The site on the DUF6894 domain-containing protein from Alphaproteobacteria posed a mixed chemical problem: its helices and strand carried many acidic side chains, which are costly to strip of water, interspersed with hydrophobic ones. A nanobody against this site was mutated stepwise, each variant being made from the running best. All structures and binding effects described here were computed, and none was measured.

Target sequence: MARYTITISNGETAYEASDIVLPDPDLARDLAVKLAADLFSTRPGPFDASWNRCSVGVVSEEGEQVFEASAAEAALIERDIMRSSLESRADN

Starting nanobody: QVQLVESGGGLVQAGGSLRLSCAASGRTYYLGYIGWFRQAQGKEREFVATIKRIGGDIYYTNSVKGRFTISRDDATNTVYLQMNSLKPEDTAIYYCAATTSYNENVAPRPEKYSYWGQGTQVTVSS

A model of the two together, with the target as the first chain:
Amino acid sequence: MARYTITISNGETAYEASDIVLPDPDLARDLAVKLAADLFSTRPGPFDASWNRCSVGVVSEEGEQVFEASAAEAALIERDIMRSSLESRADN
Amino acid sequence: QVQLVESGGGLVQAGGSLRLSCAASGRTYYLGYIGWFRQAQGKEREFVATIKRIGGDIYYTNSVKGRFTISRDDATNTVYLQMNSLKPEDTAIYYCAATTSYNENVAPRPEKYSYWGQGTQVTVSS
């Protein structure tokens, strides 16, 4: 178990979710991608131009950056996760 | 967790060619860049080339531009380094490395790469 902070920022405004306790950094990255997607729930709907370049990041409690991507990249990662899950279930 | 396995190193005469491969396995969809660093005996590890997983942006150190080509096979999660016109100064251990950052500013910075292979020796004789 480790503590993580997830940050979503457009360069001027940042949202933080701190003290997130998870067993490994991959779950923190999963949560970060989902939180980025939820902020843009009217998909594909930008809030305004300043959020087109927003970034999402994961930092360990030791201060190590364990994930960093743009919102556009996070959306593609989410699609890769969903595609991987669907391919796993296709044998059923 | 990500594992990187290099192959393709060896001994080659100056002017020759080698192709290095780096097979990535595990949770590779979080990797921003996969690339190559090298370390000659008695020197610091130096950046060679890297490729961004999403979008395919490519960066080279100046000394290899025009001689080395990095490429990626998405279906097999394998990154290649085609090394042509090899010189004795290209002799080094070549390491595959990967980072979970998609920020272009980290692309040439070895301290920003979290996953490393064991390395493969490239020796270029005159």

Residues are numbered sequentially along each chain, not by an antibody scheme, and every mutation is in the binder.

Arg53Tyr + Tyr102Phe was examined first. Arg53 in CDR2 formed a salt bridge with target Asp80, while Tyr102 in CDR3 lay against target Phe67, Glu68, Ala69, Glu73 and Ile77, pairing its backbone with that of Glu68. Predicted binding was greatly diminished, and no reliable complex emerged. Losing either the salt bridge or the hydroxyl could have been responsible.

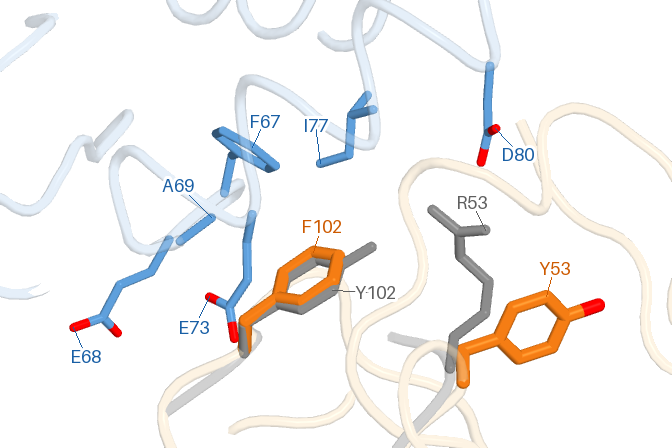
Arg53Tyr + Tyr102Phe, with old side chains in gray, new ones in orange, and target residues including Phe67, Glu73 and Asp80 in blue. In every panel, a dashed line is a polar contact in that particular model; a bond that most other predictions lack is treated as absent in the text.

Ser101Phe + Ser114Gln changed two CDR3 serines, the first hydrogen-bonded to target Glu68 and the second without a steady partner. Grafting the pair onto the running best loosened its predicted grip. Phe101 covered target Gln65 through Glu68 and Gln114 grazed Arg29 and Val66, but binder Thr100 lost its backbone bond to Glu68. The ring may have disturbed the loop's fit along the strand.

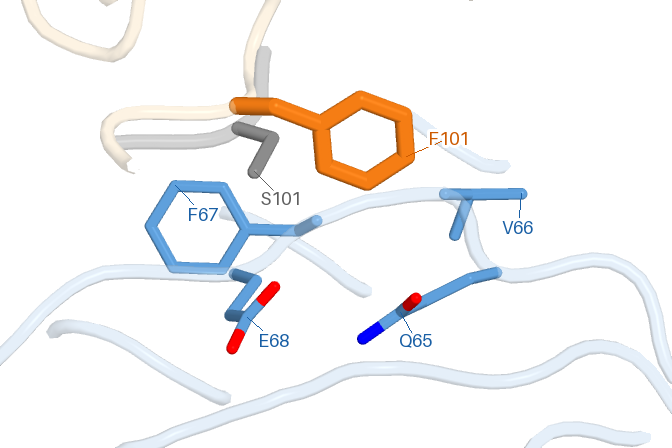
Ser101Phe beside target Gln65, Val66, Phe67 and Glu68.

Tyr29Asn + Ser101Leu replaced a CDR1 ring resting on target Ile81 and the serine bonded to target Glu68. Once they were introduced, predicted binding improved, and this variant became the running best. Asn29 still touched Ile81, and Leu101 settled against target Gln65 and Phe67. Binder Tyr30 and Thr100 gained contacts with target Val33 and Arg29, respectively, while binder Arg27 lost its salt bridge to Asp26. Added hydrophobic packing probably helped, although this variant alone could not apportion the credit.

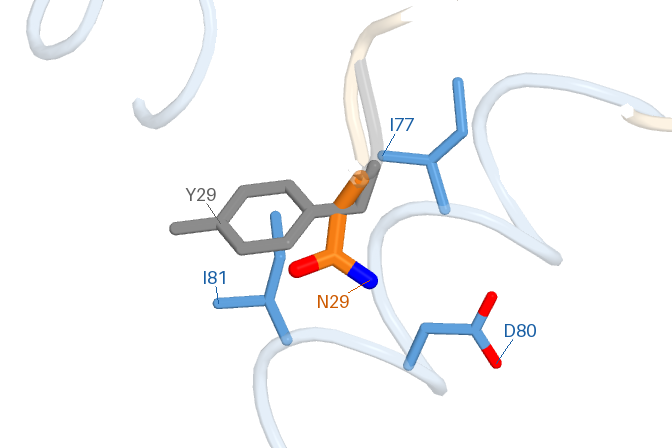
Tyr29Asn near target Ile77, Asp80 and Ile81.

Asn103Arg was examined at a CDR3 position that touched and hydrogen-bonded to target Glu68. Modelled binding was enhanced, and the mutation was carried forward. Arg103 engaged Glu68 through both a salt bridge and its own backbone, and also hydrogen-bonded to target Gln65. A long, positive side chain apparently suited this acidic stretch.

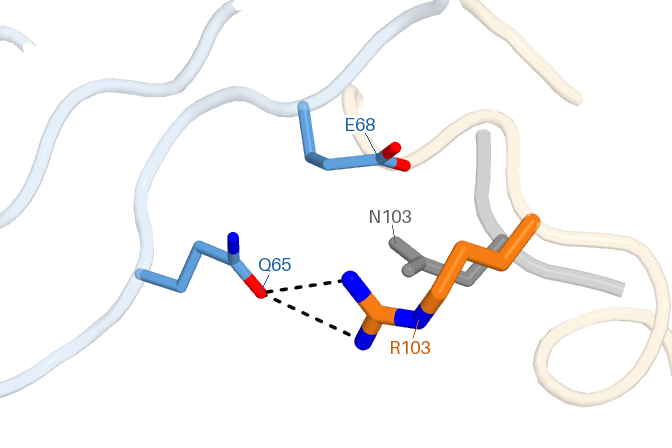
Asn103Arg with target Gln65 and Glu68.

Tyr30Asn + Tyr102Asn exchanged two rings for small amides. Tyr30 in CDR1 had contacted target Arg29, Asp30, Val33, Ile77 and Ile81, hydrogen-bonding to Asp30, and Tyr102 had spanned the target's strand and adjacent helix. The pair sharply loosened the computed grip. Asn30 reached only Arg29, and Asn102 kept the backbone pairing with Glu68 but lost Phe67 and Ile77. Reduced hydrophobic coverage, at either position or both, was the likely cause.

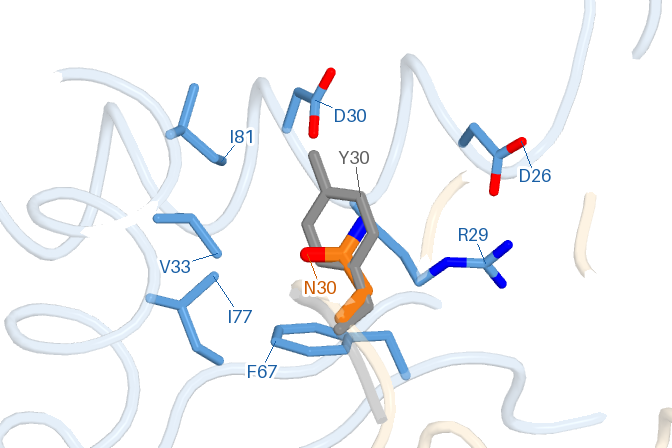
Tyr30Asn among target residues including Arg29, Asp30, Val33, Ile77 and Ile81.

Tyr102Lys put a flexible cation in place of the ring lying against target Phe67, Glu73 and Ile77. When it was introduced, predicted binding weakened greatly. Lys102 only hydrogen-bonded to the backbone of target Gln65, while binder Leu101 took over the Glu68 pairing and the contacts with Ala69 and Glu73. Without the ring, the loop seemed to slip out of register.

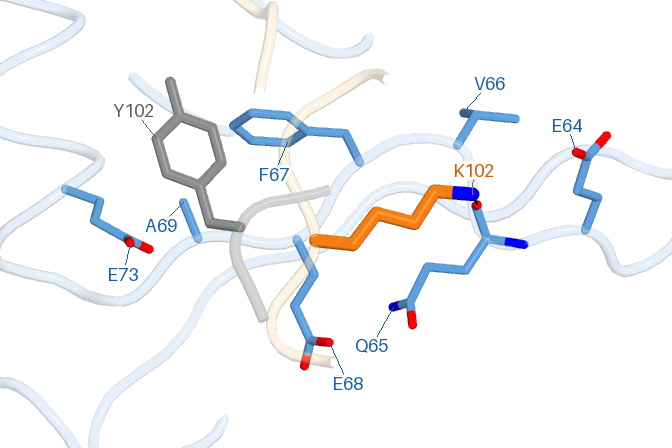
Tyr102Lys alongside target Glu64 through Ala69 and Glu73.

Leu101Ser restored the original serine where leucine had contacted target Gln65 and Phe67. Computed binding was greatly diminished. Ser101 merely brushed target Glu68, and binder Arg103 lost its hydrogen bonds to Gln65 and Glu68. This reversion isolated the value of the leucine, which probably both covered Phe67 and steadied the neighbouring residues.

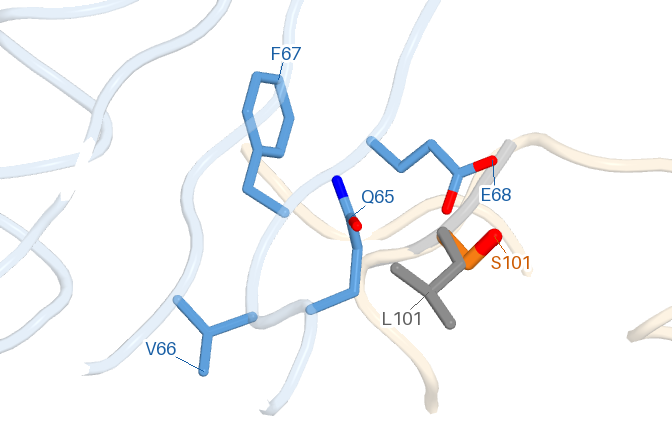
Leu101Ser beside target Gln65 through Glu68.

Val106Ala trimmed a CDR3 residue that had no persistent contact with the target. Grafting it on left the predicted grip about the same, and it was not retained. Ala106 likewise stayed clear of the target, which presumably explained the tolerance.

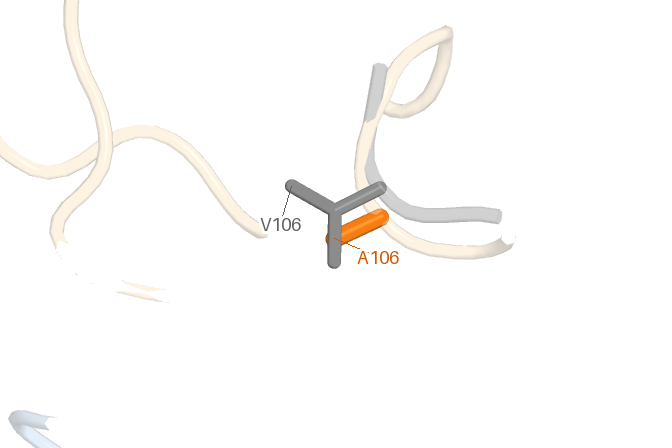
Val106Ala, with no target residue near enough to be drawn.

Lys52Ser replaced the CDR2 lysine that formed a salt bridge with target Glu73. With it in place, modelled binding weakened greatly. Ser52 found no steady partner, and binder Arg103 lost its hydrogen bond to target Gln65. The charge pair appeared to be an anchor that a short, neutral side chain could not supply.

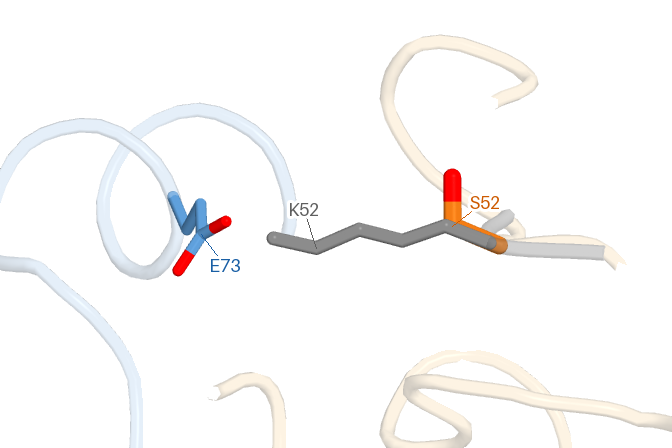
Lys52Ser with target Glu73.

Leu101Glu introduced a carboxylate where leucine met target Gln65 and Phe67. Predicted binding was severely diminished, and the binder could not be placed with confidence. An acid was plausibly ill suited both to the nonpolar face of Phe67 and to the nearby charge of target Glu68.

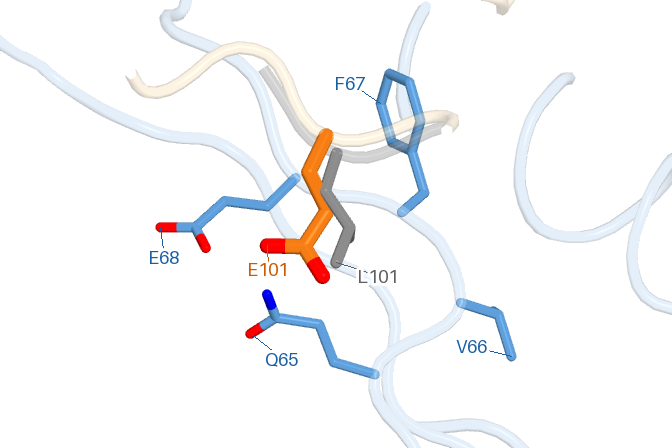
Leu101Glu near target Gln65, Val66, Phe67 and Glu68.

Tyr30Trp + Tyr102Thr enlarged the ring that touched target Val33, Ile77 and Ile81 and removed the one against Phe67 and Glu73. Grafting both onto the running best drastically loosened its modelled grip. No dependable pose remained, so crowding at position 30 could not be distinguished from lost packing at 102.

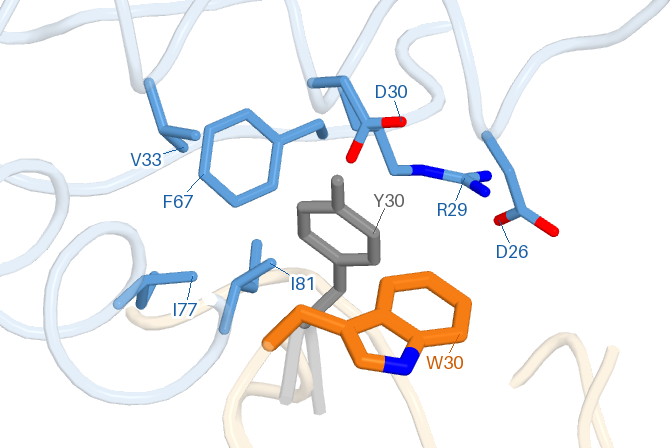
Tyr30Trp laid onto the earlier design's pose, near target Arg29, Asp30, Val33, Ile77 and Ile81.

Leu101Tyr placed an aromatic ring at the leucine's contact with target Gln65 and Phe67. When it was introduced, predicted binding weakened greatly, leaving no convincing complex. Together with the earlier phenylalanine variant, this suggested that the position accommodated a medium aliphatic side chain better than a ring.

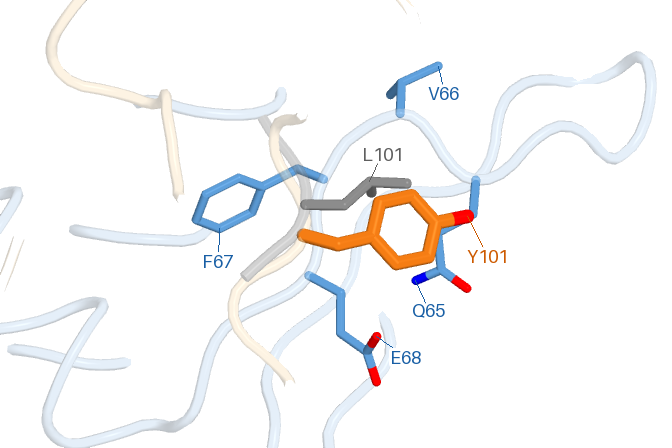
Leu101Tyr alongside target Gln65 through Glu68.

Tyr30Phe removed just the hydroxyl from the tyrosine that hydrogen-bonded to the side chain and backbone of target Asp30. Computed binding was enhanced, and the variant became the running best. Phe30 gave up those bonds but still touched target Arg29, Asp30, Val33, Ile77 and Ile81. The ring seemed to do the useful work, and the hydroxyl's bonds may not have repaid the cost of taking it out of water.

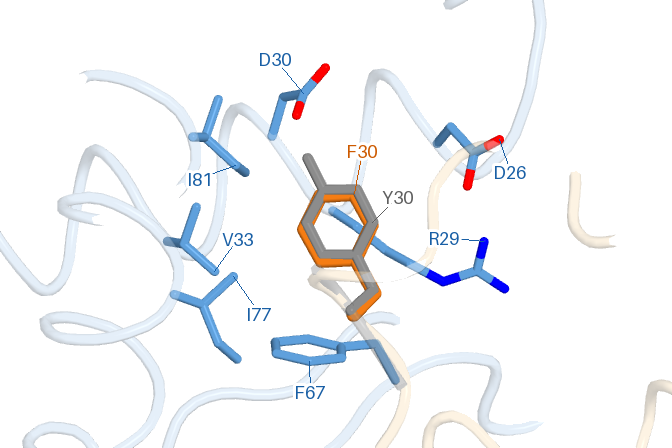
Tyr30Phe with target residues including Arg29, Asp30, Val33, Ile77 and Ile81.

Tyr102Lys, now alongside Phe30, again replaced the ring that contacted target Phe67 through Ala69, Glu73 and Ile77. It greatly loosened the predicted grip. The binder shifted, Lys102 only skimmed target Gln65 and Glu68, and binder Thr100 lost its backbone pairing with Glu68. As before, a positive charge appeared to be no substitute for aromatic packing, despite the acids nearby.

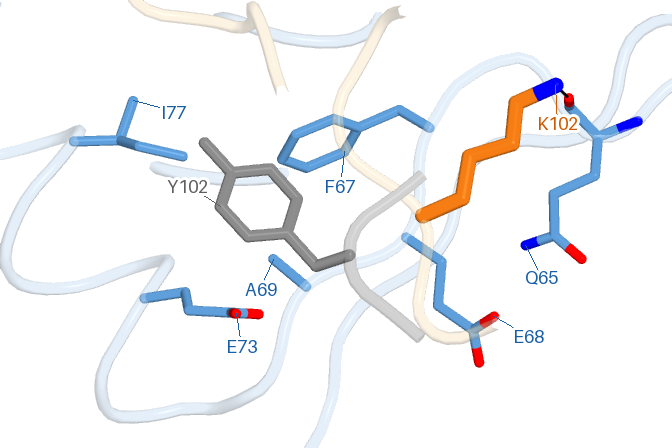
Tyr102Lys near target Gln65, Phe67, Glu68, Ala69, Glu73 and Ile77.

Ile54Lys changed a CDR2 residue seated on target Glu73, Leu76 and Ile77. Once it was introduced, modelled binding fell steeply, and no trustworthy pose was obtained. This largely hydrophobic patch of helix probably favored a branched, nonpolar side chain over a charge, even next to Glu73.

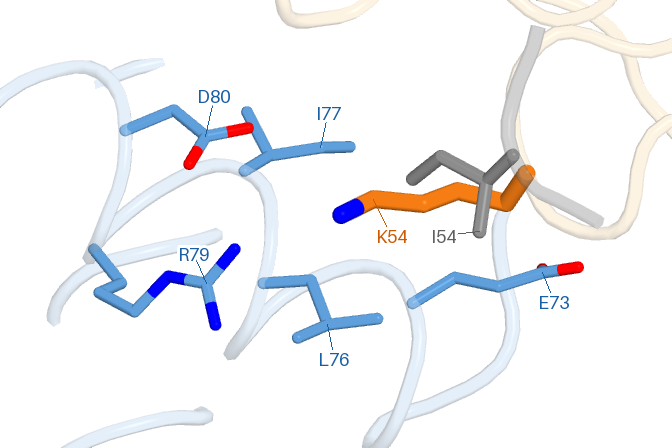
Ile54Lys laid onto the earlier design's pose, beside target Glu73, Leu76, Ile77, Arg79 and Asp80.

Arg27Phe + Arg53Ala removed two positive charges. Arg27 in CDR1 by then touched target Asp26 and formed a salt bridge with Asp30, whereas Arg53 only grazed target Ile77 and Asp80. Predicted binding was greatly diminished, with no reliable complex to inspect. Weaker attraction to the acidic surface was a plausible cause, but neither mutation was tested alone.

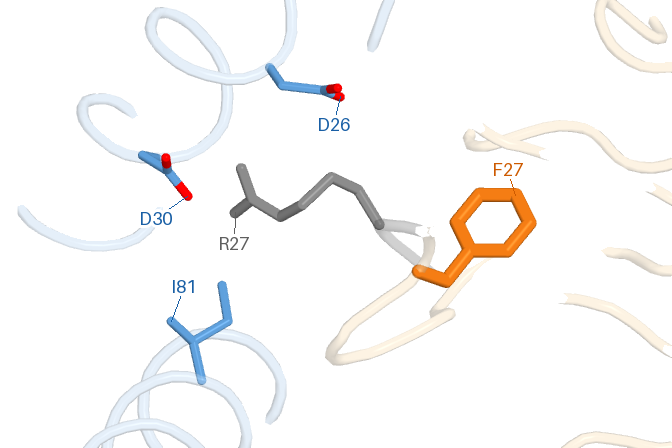
Arg27Phe laid onto the earlier design's pose, near target Asp26, Asp30 and Ile81.

The best design overall carried Tyr29Asn + Tyr30Phe + Ser101Leu + Asn103Arg. It was predicted to bind far better than the starting nanobody, through a confidently modelled interface.

Final sequence: QVQLVESGGGLVQAGGSLRLSCAASGRTNFLGYIGWFRQAQGKEREFVATIKRIGGDIYYTNSVKGRFTISRDDATNTVYLQMNSLKPEDTAIYYCAATTLYRENVAPRPEKYSYWGQGTQVTVSS

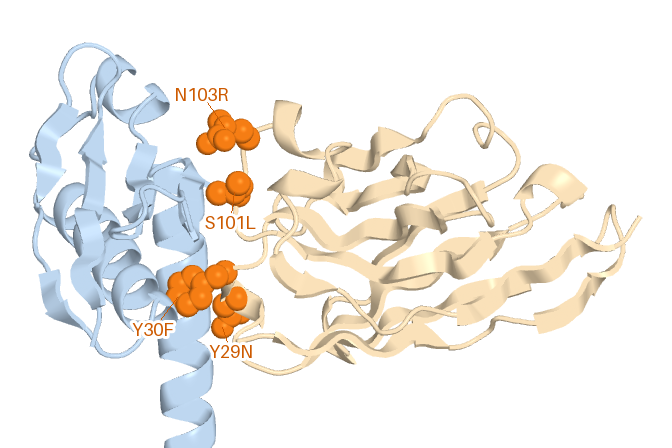
The whole final complex, with the target in pale blue, the binder in pale orange, and side chains that differ from the start as orange spheres.

The predictions favored a binder whose CDR3 backbone paired with target Glu68 through Thr100 and Tyr102, and whose side chains covered the hydrophobic patches: Phe30 on target Val33, Ile77 and Ile81, Ile54 on Leu76 and Ile77, Leu101 on Phe67, and Tyr102 across Phe67 and Ile77. Positive charge was favored where it met a target acid directly, with Lys52 at Glu73, Arg103 at Glu68 and, less certainly, Arg27 at Asp30. Trimming binder Val106 mattered little, and the contribution of Asn29 was never isolated. The predictions argued against lysine at 54 or 102, a small polar, acidic or aromatic residue at 101, and removal of the cations facing the target's acids. Every variant that replaced Tyr102 fared far worse, though only lysine was tested there alone.